The target was a bacterial ABM domain-containing protein.

Target sequence: MSVRVTLNCQVKPDQFQTLLPFLEDNLPNVRGFKGNMQVKVLFDEKNNEMFLDEEWLTLESHQAYLNFIEQNGILEELGSFLLAPPTIKYFDKVEI

Starting minibinder: SREENKKIILSIVREFFKEKGASRAQKKYEEFLKDEKNFSELERDFVKLKSPAAAKQLVENESERFLYNLQEEEKRLSQ

Predicted starting complex, target first:
């Protein structure tokens, strides 16, 4: 069963428009990383919150991705647009 | 070029589904990719990746997603 991964990101004031080119350049890298099944970007303009809604084949594949972007500096660069580190959560599907 | 990209992408797709032993799913995914909109969406990300290994992995990920979704739908219909 695939894993749902969410990242809640509080974006620095007036920085979402600067963040967009960074996302555009890097989302193909997410989609091209082994185990990624989907990534969607949502933005709440009222609360200046970005929500990354992801699906991964396994928990391990997402953890490998996090290690990769930590090692290559992409995670730090993402963090430069944010007020705090992303809140990352993992969910399993509930069949109802 | 688009024709070169299409050749490479389809080669990766065929290898992926051959390894999975999923020839019926392969046929359906290749039909899906004949739609210009569907192919263009995949190609857009494919050409943005600077590493050939990452570009191949992208195509494999999208093939895996298609296979997974097809299998889930077939399980639902058989219940």
């Amino acid at each position: 069963m695939s894993v749902r991964v969410t990242l809640n990101c509080q974006v620095k004031p007036d920085q979402f428009q600067t963040l967009l080119p960074f996302l555009e350049d890097n989302l193909p890298n997410v989609r091209g990383f082994k185990g990624n099944m989907q990534v969607k970007v949502l933005f709440d303009e009222k609360n200046n919150e970005m929500f990354l809604d992801e699906e991964w084949l396994t928990l391990e594949s997402h953890q490998a991705y996090l290690n990769f972007i930590e090692q290559n500096g992409i995670l730090e660069e993402l963090g430069s647009f944010l007020l705090a580190p992303p809140t990352i959560k993992y969910f399993d599907k509930v069949e109802i | 070029s688009r024709e070169e990209n299409k050749k490479i992408i389809l080669s990766i797709v065929r290898e992926f589904f051959k390894e999975k032993g999923a020839s019926r799913a392969q046929k359906k995914y290749e039909e899906f990719l004949k739609d210009e909109k569907n192919f263009s969406e995949l190609e857009r990300d494919f050409v943005k990746l600077k590493s050939p290994a990452a570009a191949k992995q992208l195509v494999e990920n999208e093939s895996e997603r298609f296979l997974y979704n097809l299998q889930e739908e077939e399980k639902r219909l058989s219940q």

All structures and effects on binding described here came from computation rather than experiment.

The first variant, Q57K+L58F, changed neighbours on the binder's helix 4. Q57 had rested against target G32 and K34, and L58 against target R31 and G32. Computed binding went down sharply, and no reliable pose emerged. Lysine may have been repelled by K34, or phenylalanine may have been too bulky for the close approach to G32, but the pair could not be separated.

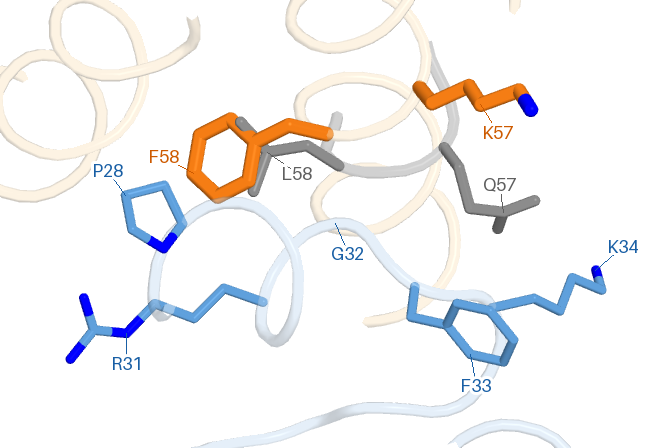
Q57K+L58F near target R31, G32 and K34, with old side chains in gray, new ones in orange and target residues in blue. These views use one predicted model apiece and draw its polar contacts as dashes; the description keeps to bonds found in a majority of the models.

Q57M+Y68E replaced the same glutamine along with Y68, which lay on target M37 farther along helix 4. This variant was far inferior by the score and could not be placed with confidence. Losing a polar amide at one site or putting a charge beside methionine at the other could each have been responsible.

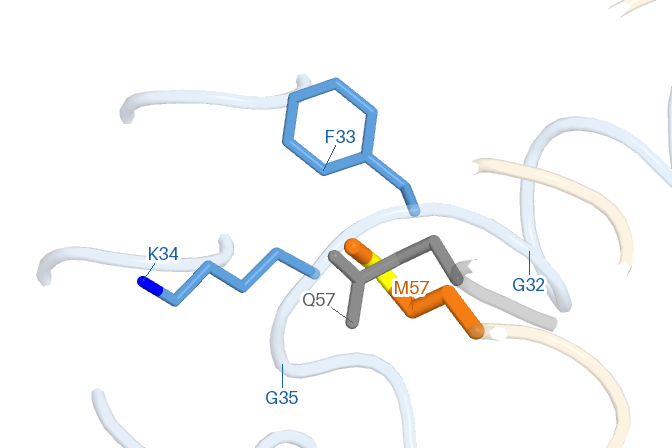
Q57M beside target G32, F33 and K34.

L49A shortened a binder loop residue that had touched target P28 and N29. The model judged it less likely to bind and gave no dependable pose. Alanine probably could not cover the nonpolar proline ring as leucine had.

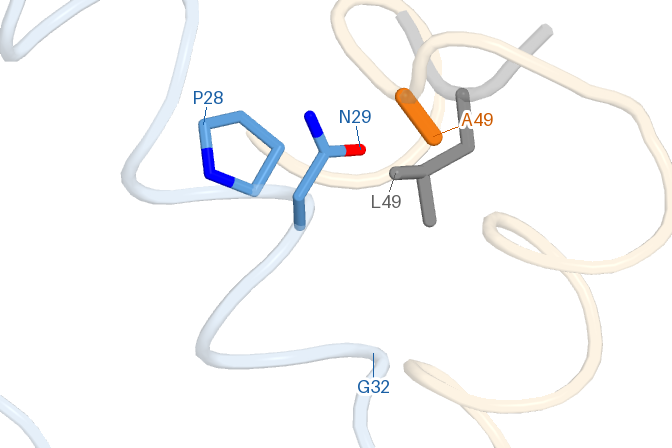
L49A with target P28 and N29.

E4K reversed a charge on the binder's helix 1, at a position with no consistent contact with the target. Computed binding went up, and the variant became the working design. The lysine made no lasting contact either, so the interface did not explain the gain; an effect on overall charge was one possibility.

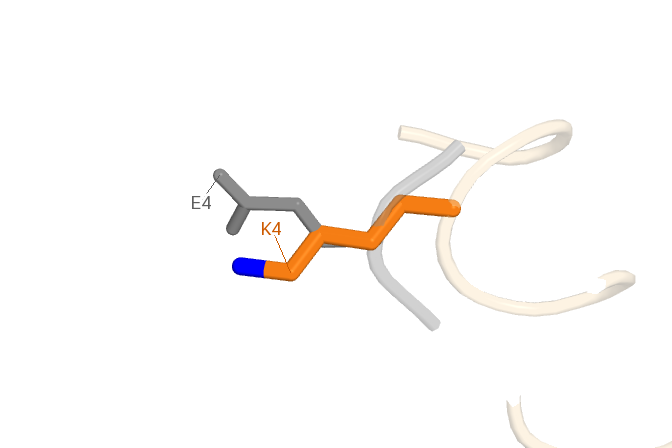
E4K, with no target residue near enough to be drawn.

K48R altered a lysine on binder helix 3 that leaned on target P28. It was predicted to destabilize the complex. The arginine kept P28, reached target E24 and formed a salt bridge with target D25, while on helix 4, Q57 and E64 lost contacts and N61 and Y68 gained others. The new ion pair may have been worth little at an exposed site, though the contacts gave no clear reason for the decline.

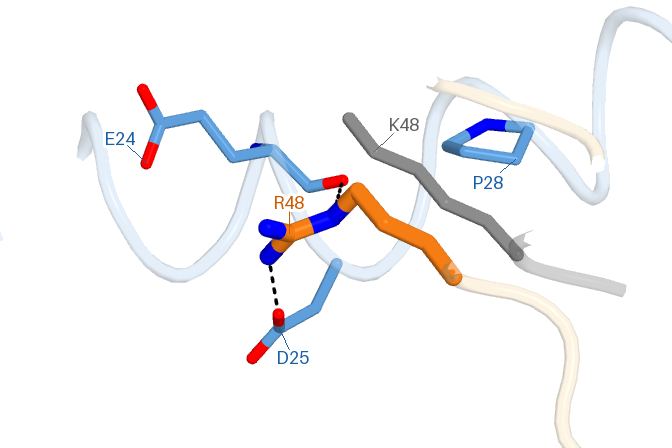
K48R with target E24, D25 and P28.

Y68R replaced the tyrosine that, in the working design, touched target S2 and M37 and hydrogen-bonded to the S2 backbone. Computed binding was essentially unchanged, and the mutation was not kept. Arginine lay against target M37 and L57, and binder E72 gained a salt bridge with target K93. These contacts perhaps made up for the loss of S2.

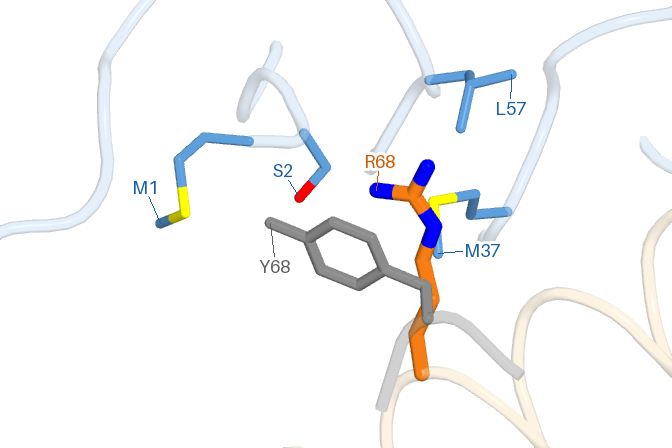
Y68R among target S2, M37 and L57.

Q57E exchanged the binder's amide next to target G32 and K34 for a carboxylate. By the model, the variant was much less likely to bind, with no convincing pose. A nearby lysine might have seemed a natural partner for glutamate. Since the shape barely changed, the likelier problem was placing a charge near backbone carbonyls, or losing the amide's ability to donate hydrogen bonds.

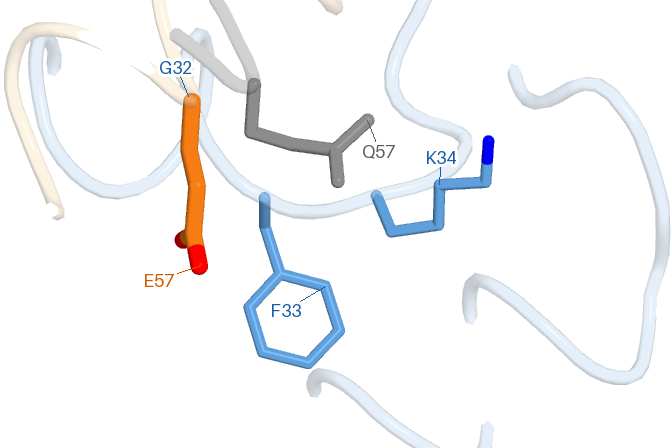
Q57E near target G32, F33 and K34.

D45A removed the aspartate on binder helix 3 that formed a salt bridge with target R31. The result was inferior by the score, and its placement became uncertain. That ion pair probably helped hold helix 3 in position.

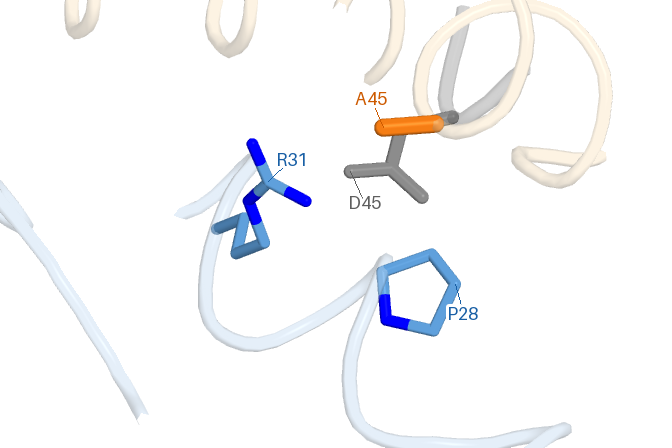
D45A with target P28 and R31.

L49I+Q57E combined an isomer of the leucine on target P28 and N29 with the glutamate substitution beside target G32 and K34. Computed binding fell steeply, and no trustworthy pose was found. Q57E had done as much alone, so little could be learned about isoleucine.

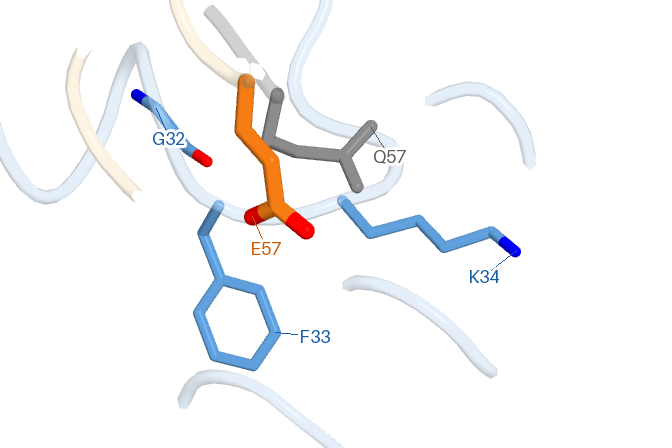
Q57E, from the L49I+Q57E variant, beside target G32, F33 and K34.

E62D trimmed a glutamate on binder helix 4 that only grazed target M37. It was predicted to stabilize the complex and joined E4K in the working design. The aspartate had no persistent contact with the target. Drawing a negative charge back from the target surface may have helped, but no new interaction accounted for the gain.

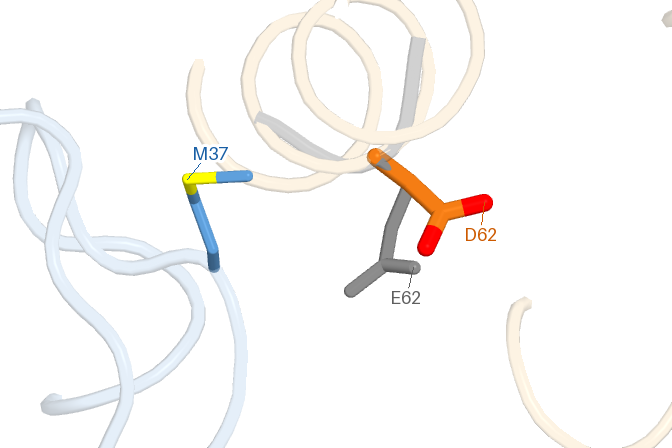
E62D and target M37.

N69F put an aromatic ring on binder helix 4 where asparagine had just brushed target M37. This variant was less likely to bind, by the model. Phenylalanine did settle against M37, and helix 4 rearranged its contacts much as it had with K48R. Added hydrophobic contact was evidently not enough, and the cause of the drop remained unclear.

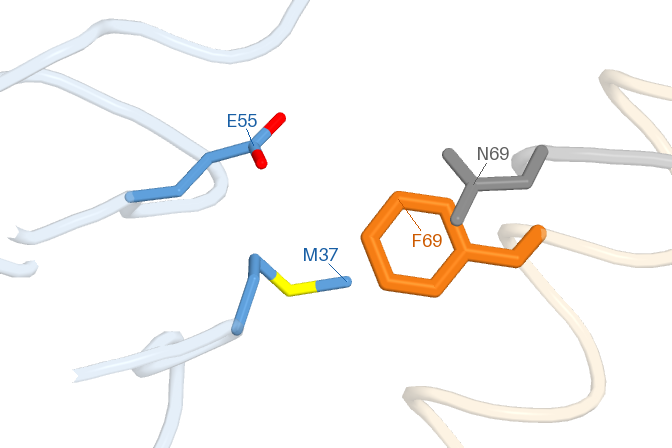
N69F near target M37 and E55.

A54G+L58P changed two residues of binder helix 4: A54, at the fringe of target G32, and L58, which sat on target R31 and G32. The pair was predicted to destabilize the complex severely and yielded no reliable pose. Glycine makes a helix more flexible and proline breaks its backbone hydrogen bonding, so either could have disrupted this stretch, quite apart from the lost leucine contacts.

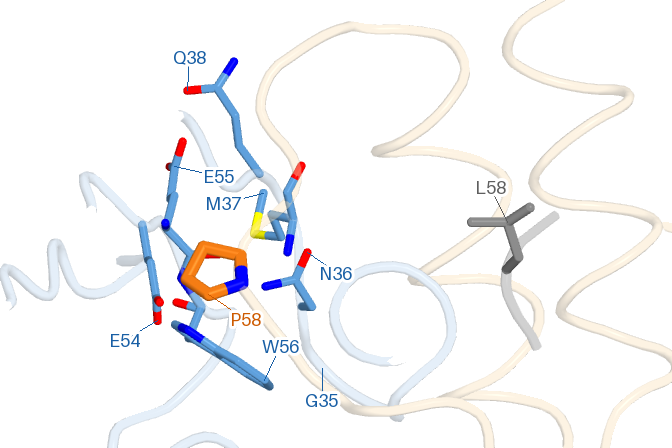
L58P, with the variant overlaid on the earlier design's pose and target residues including N36, M37, Q38 and W56 drawn.

L49V put a smaller, branched side chain in place of the binder's loop leucine on target P28 and N29. Computed binding went down. Valine held P28 but no longer reached N29, and a new hydrogen bond from binder Y68 to target S2 did not compensate. Together with L49A, this suggested that leucine's length mattered.

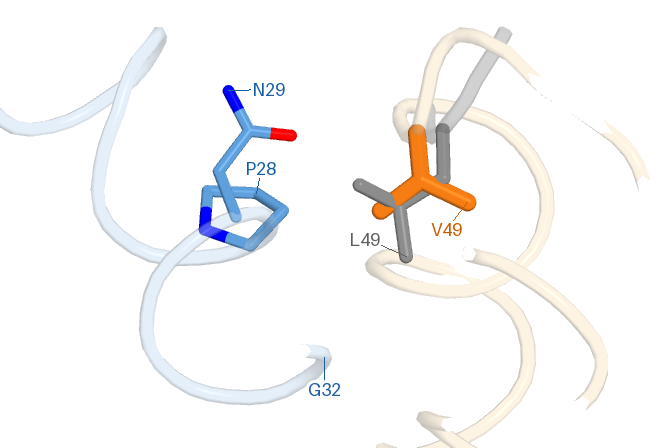
L49V with target P28 and N29.

D62R+R65I moved an arginine along binder helix 4. D62 had made no regular contact, whereas R65 had lain on target M37 and hydrogen-bonded to its backbone. The variant was far superior by the score and became the working design. R62 packed against target R31 and hydrogen-bonded to the backbone of R31, N36 and M37, while I65 nestled against target N36, M37 and L57. Binder N61 gained contacts with target G32 and K34 and a hydrogen bond to the N36 backbone. Binder Q57 let go of G32 and K34, and E64 of target L57.

The likely explanation was a division of labour, with arginine donating hydrogen bonds to exposed carbonyls and isoleucine covering the adjacent nonpolar patch. Neither mutation was tested alone, so the credit belonged to the pair.

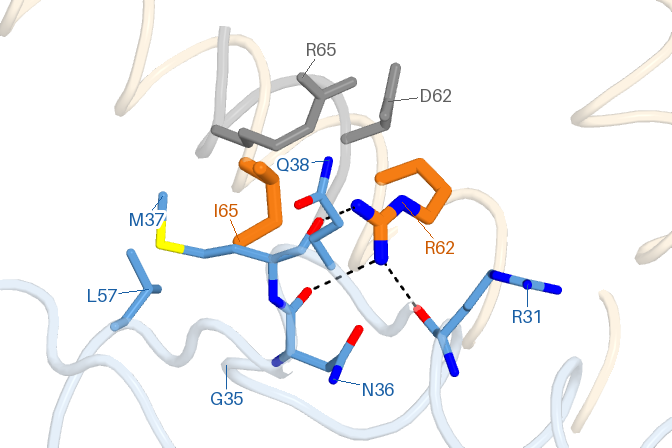
D62R+R65I against target R31, N36, M37 and L57.

K48Q+L49Y replaced the binder lysine on target P28 and the leucine on target P28 and N29. The model found it far less likely to bind and could not settle on a pose. Tyrosine may have crowded the site, or glutamine may have been a poor substitute for lysine's aliphatic stem and charge.

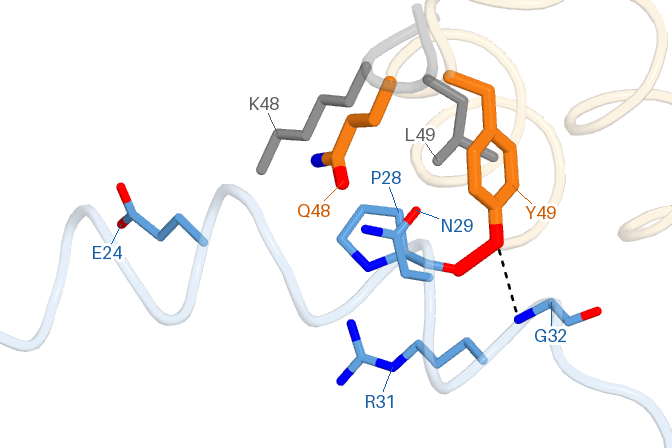
K48Q+L49Y near target E24, P28 and N29.

Y68H gave the binder a smaller ring where tyrosine now lay across target M37 and L57. The variant was about equal by the score and was not adopted. Histidine retained only L57, which, alongside Y68R, suggested a fairly tolerant position.

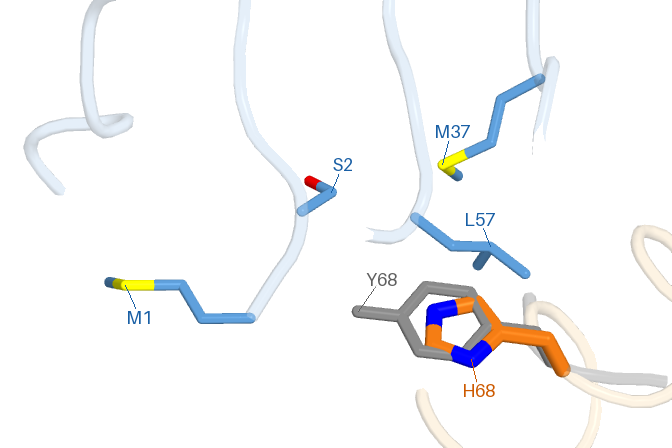
Y68H with target M37 and L57.

The best design overall was therefore the D62R+R65I variant, which differed from the start by E4K+E62R+R65I. It was far superior to the starting design by the score, and its interface was predicted with confidence.

Final sequence: SREKNKKIILSIVREFFKEKGASRAQKKYEEFLKDEKNFSELERDFVKLKSPAAAKQLVENRSEIFLYNLQEEEKRLSQ

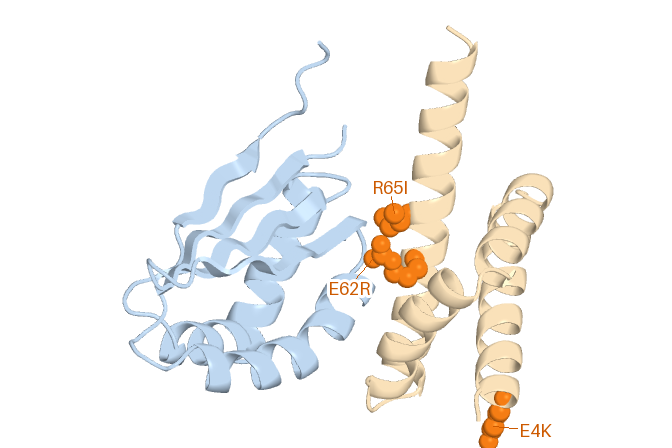
The whole final complex, with the target in pale blue, the binder in pale orange and the side chains that differ from the start as orange spheres.

The predictions favored a binder that met this target's exposed backbone from R31 to M37 with hydrogen-bonding side chains, supplied here by N61 and R62. Beside them, they favored nonpolar cover for target M37 and L57, provided by I65 in combination with R62, while binder position 68 accepted tyrosine, arginine or histidine. At the other end of the site, the preferred binder residues were an acidic D45 facing target R31, K48 on target P28 and a full-length leucine at 49 spanning P28 and N29. Binder L58 packed on target R31 and G32, and E64 paired with target K34, although neither was tested alone. Lysine at binder position 4 was favored without any steady contact.

The predictions argued against shortening binder L49, removing the D45 charge, putting arginine at 48 or phenylalanine at 69, and introducing glycine and proline together into helix 4. Binder Q57 was also best left alone, and especially not made acidic: every variant that replaced it had much weaker computed binding, even though its contacts had faded in the final design.